Recognition of a putative tail component by a nanobody

The site on this putative tail component posed a problem of mixed chemistry. Charged helices lay beside a strand bearing histidine and tryptophan, so a binder had to accommodate flexible ionic side chains, aromatic rings and exposed backbone together.

Target sequence: MRRKYMDMESILESYGEEAVNAIREEMEVMAEKIVQDMKARAPVDTGALRDSIHWTWNKKKTAIRIVADAKNKKNGVPYARYVEFSPKINRPFFYPALDAHRDEYHEGIVRALKKAVEKGGGHGSG

Starting nanobody sequence: DVQLVESGGGLVQAGGSLRVSCAASGRTFSIPAMGWFRQAPGKEREFVAAITWLTGTTYYADSVKGRFTISRDSAKNTVYLQMNSLKPEDTAVYYCAAGTRGGIDNFVREGWYDYWGQGTQVTVSS

Structure prediction before any mutation:
């Protein structure tokens, strides 16, 4: 499974370097929290699934992707998708973790922007 | 497309100090973290320390906590490992590593790093 999560391209284009760096730091903090939450929700006997959960920057460093890319060894079927959506397993881990952190992510971005503005604010953000 | 070059290894007496460096070049801007691993003769390579580029968060193996400090110089694309209170058991080839995948649990696993240096020998005499 793969999801573009924190696509901040338009916001990052609207602010100066200090604000951009603050936003990128918050994006990484949130990506780490989300990955850890997904790992905690994943079924216990799916060490390969849990180990496959990670995040990456896109090329422009304007968005983070959250990835769970374990596959079934026998047939190569995306094992993460089977675990997420199977009513037989009933152990969703990916989308519940994303949803649980939505408000915290938005609050963190607002704090990063306020900090850059208040710190004398426009000088480095230009 | 990332190259890593270690330096600063050598011979030091037990209780002494040594600093090793790793210079990164190429497409380094998308690397979330860099780490140090070590391999003693006849043993498997083991995690030593890692640091995140943007946030500066550090992680250490239990065997080196309190004695080793990892740091970074973002302007030079370089990470350092300051090794204090060295013991003969610290004798190893020390490898620098860099990867494109984020996630705290992944930083301790050598299989999650895509780029490796040649290693630098550290020898601690009794």
């Amino acid at each position: 499974m793969r999801r573009k999560y924190m696509d901040m391209e338009s916001i990052l284009e609207s602010y100066g370097e200090e604000a951009v760096n603050a936003i990128r730091e918050e994006m990484e903090v949130m990506a780490e929290k989300i990955v850890q939450d997904m790992k905690a929700r994943a079924p216990v006997d799916t060490g390969a699934l849990r180990d496959s959960i990670h995040w990456t920057w896109n090329k422009k460093k304007t968005a983070i992707r959250i990835v769970a890319d374990a596959k079934n060894k026998k047939n190569g079927v995306p094992y993460a998708r089977y675990v997420e959506f199977s009513p037989k397993i009933n152990r969703p881990f990916f989308y519940p973790a994303l949803d649980a952190h939505r408000d915290e992510y938005h609050e963190g971005i607002v704090r990063a922007l306020k900090k850059a503005v208040e710190k004398g604010g426009g000088h480095g953000s230009g | 497309d990332v190259q890593l070059v270690e330096s600063g290894g050598g011979l030091v007496q037990a209780g002494g100090s040594l600093r090793v460096s790793c210079a990164a070049s190429g497409r380094t801007f998308s690397i979330p973290a860099m780490g140090w691993f070590r391999q003693a003769p006849g043993k498997e390579r083991e995690f030593v320390a890692a640091i995140t580029w943007l946030t500066g968060t550090t992680y250490y193996a239990d065997s080196v906590k309190g004695r080793f400090t990892i740091s970074r110089d973002s302007a030079k694309n370089t990470v350092y490992l300051q090794m204090n209170s060295l013991k003969p058991e610290d004798t190893a080839v020390y490898y620098c590593a860099a990867g494109t995948r984020g996630g705290i649990d992944n930083f301790v696993r050598e299989g999650w790093y895509d780029y490796w240096g040649q290693g630098t020998q550290v020898t601690v005499s009794s």

Numbering ran sequentially along each chain rather than by an antibody scheme. At the outset, the nanobody's CDR3 loop met the target's strand at H54 and W55 and its helices at E32, K39 and D51, with CDR1 and CDR2 alongside. All structures and effects came from computation, not from experiment. Every substitution was in the nanobody, and each mutant was compared with the parent sequence, meaning the best design up to that point.

1. L54E+G102Q+D105Q ranked far lower than the starting sequence. No reliable pose emerged. In the parent, binder L54 had rested against target R24, E28 and K61, G102 had formed a backbone-to-backbone hydrogen bond with target W55, and D105 had touched target K39. With all three altered together, the damage could not be apportioned.

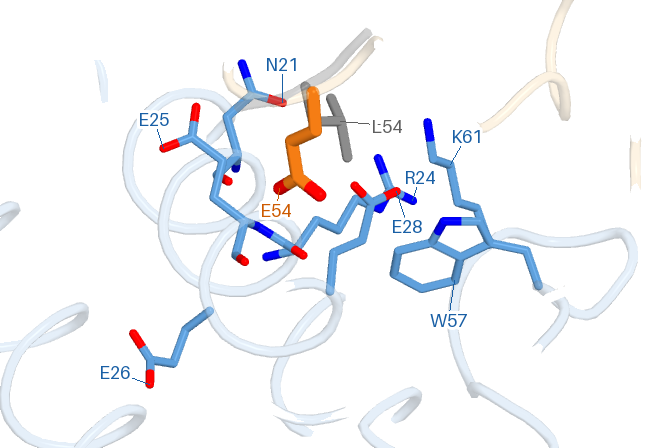
L54E laid onto the parent's pose near target R24, E28 and K61, with the old side chain gray, the new one orange and target residues blue. The close-ups each come from a single predicted structure, whose polar contacts are dashed; only those that persist from model to model count as bonds in the text.

2. F107Y was predicted to bind better and became the parent sequence. The CDR3 phenylalanine had made no lasting contact, whereas tyrosine lay against target E32 and hydrogen-bonded to it. A hydroxyl is a good donor to a carboxylate, which probably outweighed the packing lost by binder I104 on target E32 and by binder W112 on target D51 and S52.

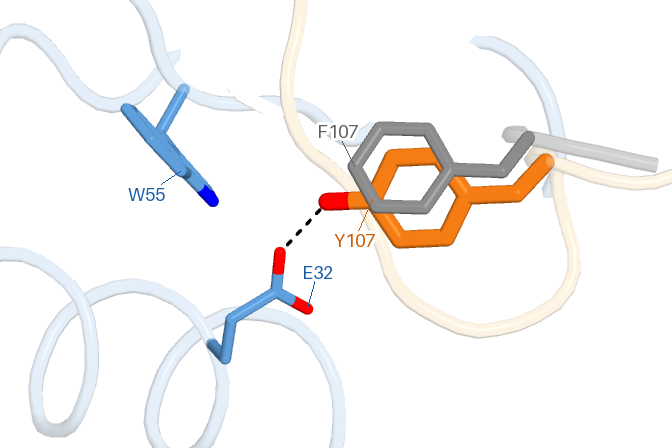
F107Y with target E32 and W55.

3. F29D+R101Y+I104Y was predicted to be strongly deleterious. The complex could not be modelled with confidence. Binder F29 had lain against target K61, R101 against target H54, and I104 against target Q36 and K39. Losing a CDR1 ring or crowding CDR3 with two new ones might have been responsible.

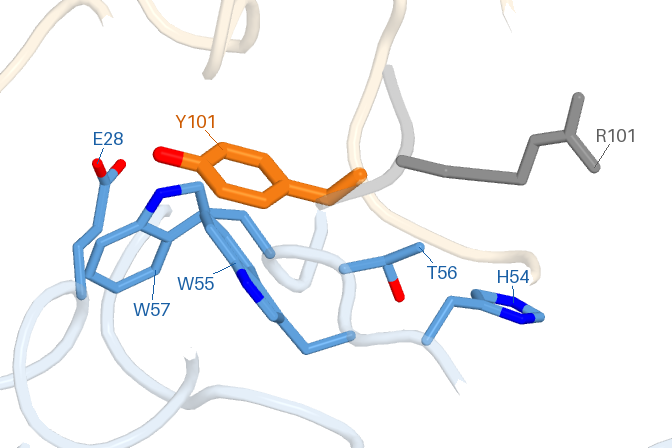
R101Y laid onto the parent's pose near target H54, W55 and T56.

4. R101K was predicted to be neutral and was not retained. Lysine leaned on target H54 as arginine had, suggesting that a long, positively charged side chain sufficed here without the guanidinium group.

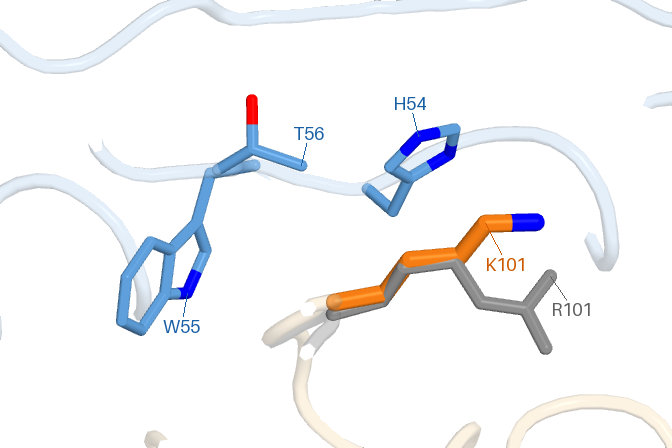
R101K with target H54, W55 and T56.

5. F29M+L54N+Y107F ranked lower. Binder M29 kept the backbone hydrogen bond to target K61 but not the ring's packing. In CDR2, N54 touched target E28 but no longer R24, and F107 gave up both contacts with target E32. A new salt bridge from binder D105 to target K39 evidently did not make up for these losses, one of which reversed the earlier gain.

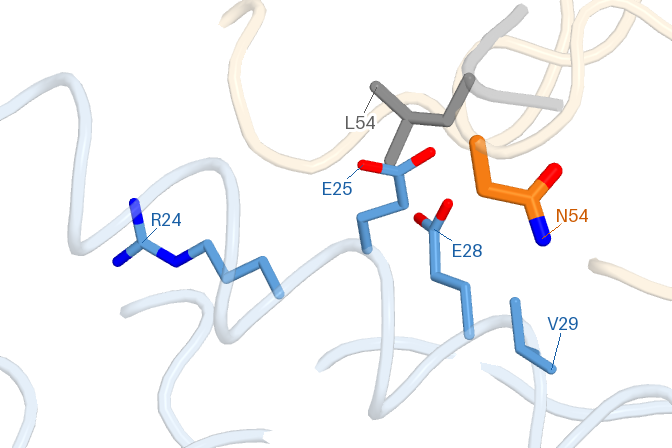
L54N with target R24, E25, E28 and V29.

6. P32I was expected to help and was carried forward. The CDR1 proline had touched only target W55, while isoleucine reached both W55 and W57. Its branched hydrocarbon side chain suited the broad indole rings, and the added nonpolar contact was the likely source of the gain.

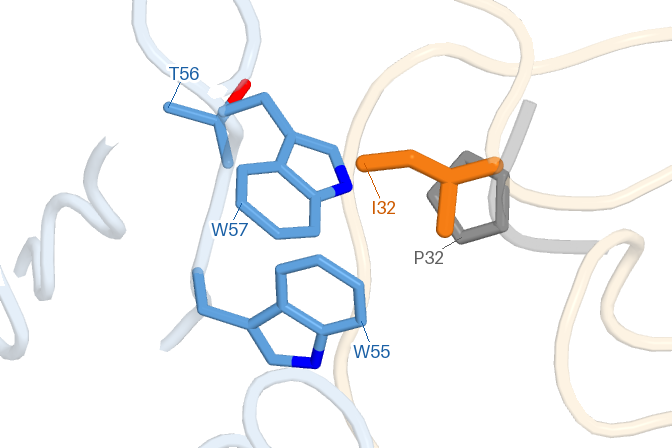
P32I with target W55, T56 and W57.

7. F29E+R101H+Y107K was predicted to bind much worse. Binder E29 retained only the backbone bond to target K61, and K107 merely grazed target E32, so neither charge formed a salt bridge with its oppositely charged neighbor. Binder H101 added target T56 to its contact with H54, but W112 lost its hold on that histidine. Complementary charges seemed poor replacements for well-placed rings.

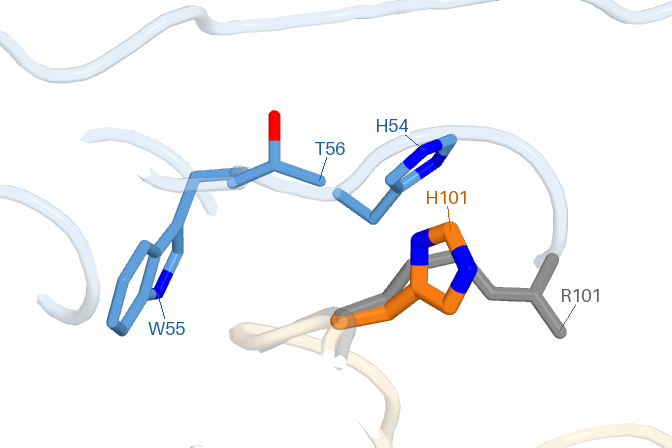
R101H with target H54, W55 and T56.

8. L54P+R101K+G103Y ranked far lower. It yielded no dependable pose. Since R101K alone had been tolerated, suspicion fell on the other two substitutions. Proline could have distorted CDR2 where leucine met target R24, E25 and E28, and tyrosine could have crowded the spot where the G103 backbone bonded to target E32.

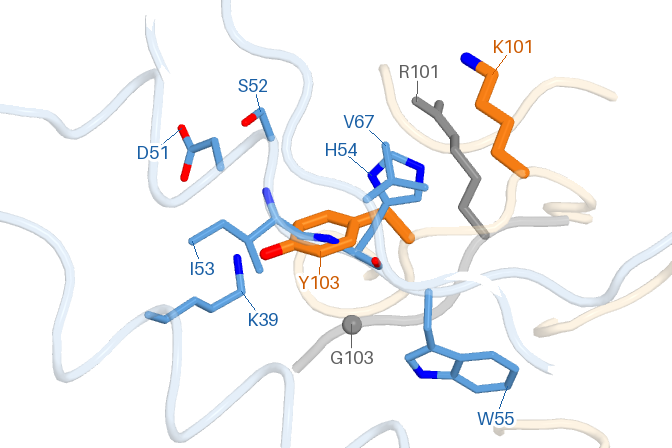
G103Y and R101K laid onto the parent's pose near target K39, I53, H54 and W55.

9. V108G left the ranking essentially unchanged, and the parent sequence was kept. Neither residue made steady contact with the target, so this CDR3 side chain appeared to contribute little.

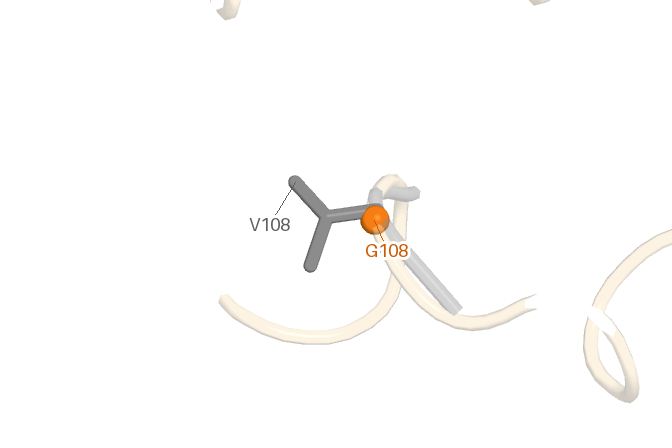
V108G, with no target residue near enough to be drawn.

10. F29E+I32M+T55Y was expected to hurt considerably. Binder M32 still spanned target W55 and W57, but E29 again lacked the packing on target K61. In CDR2, threonine had only brushed the target helix, and tyrosine now pressed on target V29. The hydrogen bonds from binder Y107 to target E32 and from binder N106 to target D51 also vanished, hinting at a disturbance that spread to CDR3.

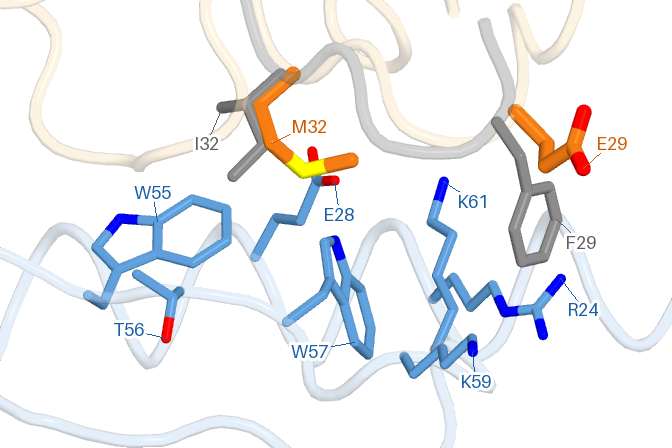
I32M and F29E with target W55, W57, K59 and K61.

11. T55H was predicted to be deleterious. Histidine settled against target E25, but binder I32 lost target W57, and binder I104 lost its backbone bond to target E32 and its contact with Q36. Although the binder G103 backbone gained a bond to target K39, a ring here, as with tyrosine, seemed to unseat contacts elsewhere.

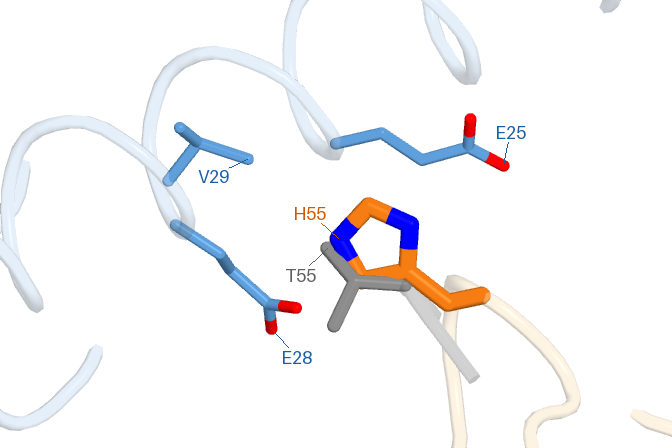
T55H with target E25, E28 and V29.

12. G102V was predicted to bind far worse. No credible pose was found. The glycine had paired its backbone with that of target W55, a close approach that probably left no room for a branched side chain.

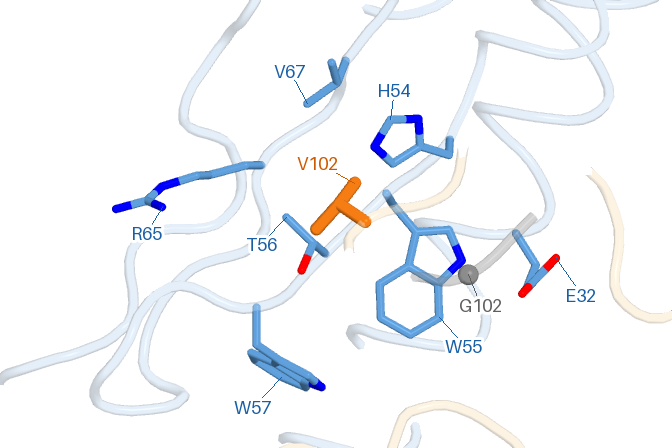
G102V laid onto the parent's pose near target H54, W55 and T56.

13. G103R ranked lower. Arginine kept the backbone bond to target E32 and added a bond to the backbone of target D51, but the nanobody shifted. Binder F29 moved from target K61 to N58 and K59, and binder I32 left target W57. Even with a new salt bridge between binder R101 and target D69, making room for the long side chain apparently cost more than it returned.

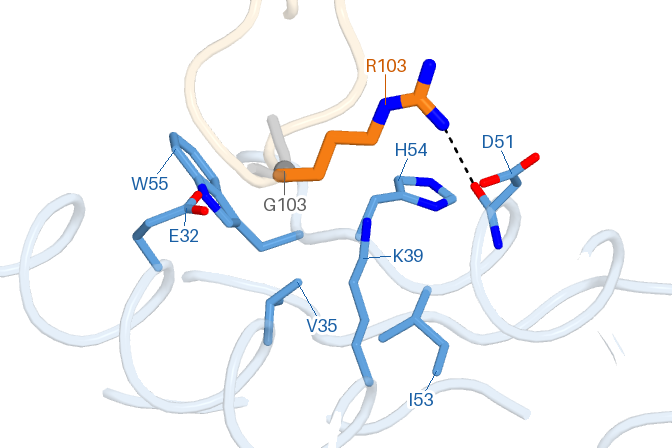
G103R with target E32, K39 and D51.

14. I32N+G103S+I104S was expected to hurt. Binder N32 touched target W55 but not W57, and S103 exchanged the backbone bond to target E32 for a bond to K39. Binder S104 gained hydrogen bonds to target E32 and Q36, while Y107 lost E32 altogether. The new polar contacts seemed not to replace those supplied by the isoleucine in CDR1 and the tyrosine.

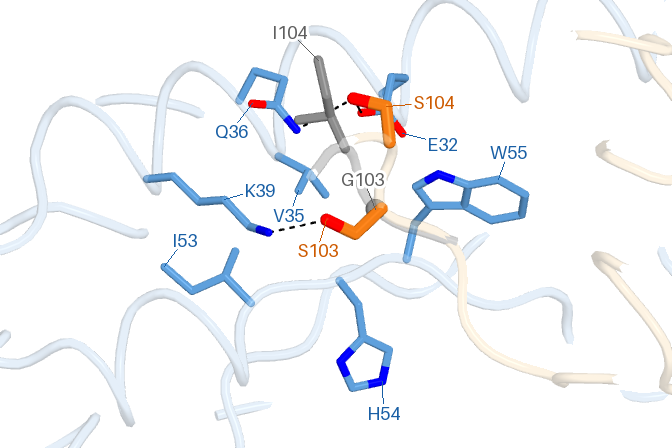
G103S and I104S with target E32, Q36 and K39.

15. L54F+T100E+R101G ranked much lower. Its placement on the target was uncertain. The substitutions enlarged the leucine facing target R24, E25 and E28, put a charge beside target T56, and removed the side chain resting on target H54. Any of these could have contributed.

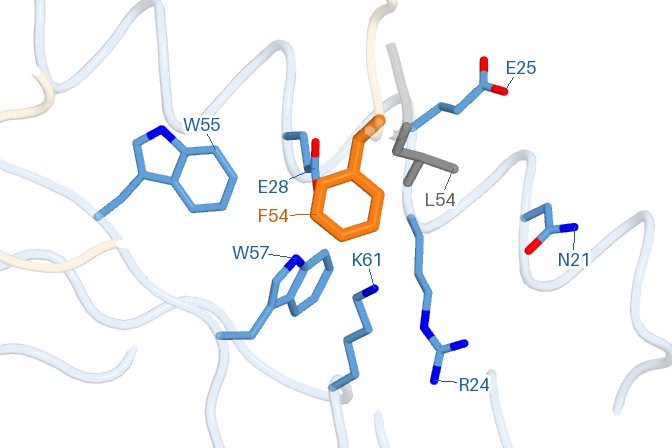
L54F laid onto the parent's pose near target R24, E25 and E28.

16. I104A+G111D+W112F was predicted to be beneficial and replaced the parent sequence. Binder A104 gave up packing on target Q36 but kept its backbone bond to E32. Binder F112 touched target H54 as tryptophan had, and D111, like glycine, made no steady contact. Binder N106 traded a bond to the target D51 backbone for one to K39. These modest changes did not clearly explain the gain, and no substitution could be credited alone.

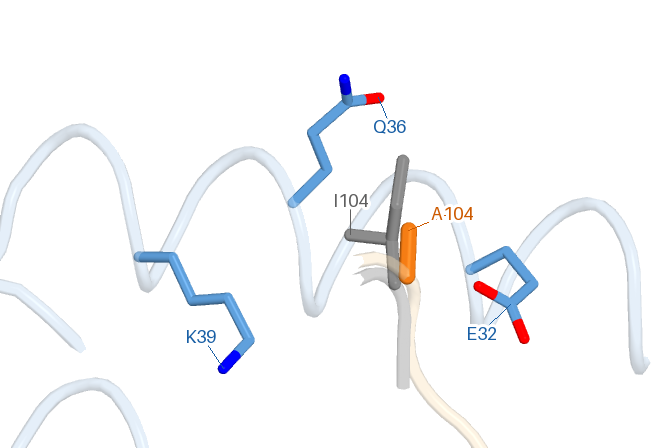
I104A with target E32, Q36 and K39.

17. G102E was predicted to be severely deleterious and was discarded. As with valine and the glutamine-containing mutant, no trustworthy pose remained. Failure with such different side chains suggested that pairing with target W55 required glycine's small size or backbone freedom.

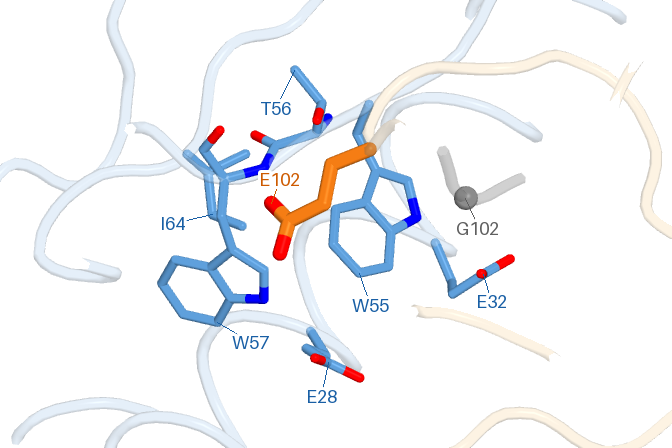
G102E laid onto the parent's pose near target E32, W55 and W57.

The best design was mutant 16, which carried P32I+I104A+F107Y+G111D+W112F. It ranked far higher than the start, and its interface was predicted with moderate confidence.

Final sequence: DVQLVESGGGLVQAGGSLRVSCAASGRTFSIIAMGWFRQAPGKEREFVAAITWLTGTTYYADSVKGRFTISRDSAKNTVYLQMNSLKPEDTAVYYCAAGTRGGADNYVREDFYDYWGQGTQVTVSS

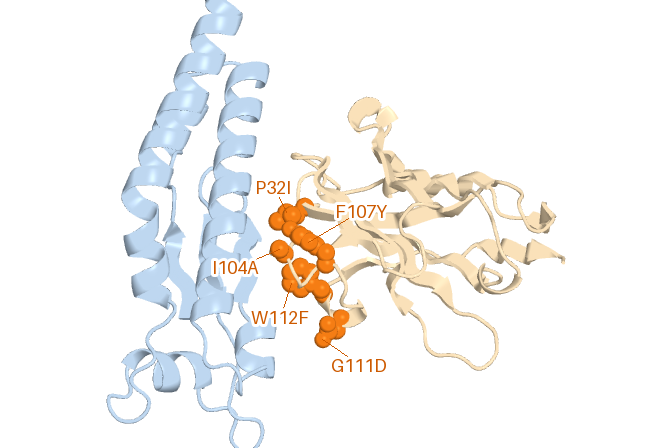
The final complex, with the target pale blue, the nanobody pale orange and the side chains that differ from the start as orange spheres.

The predictions favored a close CDR3 backbone fit, with binder G102 paired to target W55 and the backbones of G103 and a small residue such as A104 bonded to target E32. Around this core they favored a tyrosine at binder position 107 to hydrogen-bond with target E32, and a nonpolar isoleucine at binder position 32 to span target W55 and W57. Target H54 accepted arginine or lysine at binder position 101 and an aromatic ring at 112. Binder F29 on target K61 and binder L54 on the helix appeared worth keeping, although they were only ever replaced in combinations. The changes to avoid were side chains at binder position 102, bulk at 103, rings at 55, and added polar contacts that displaced established ones.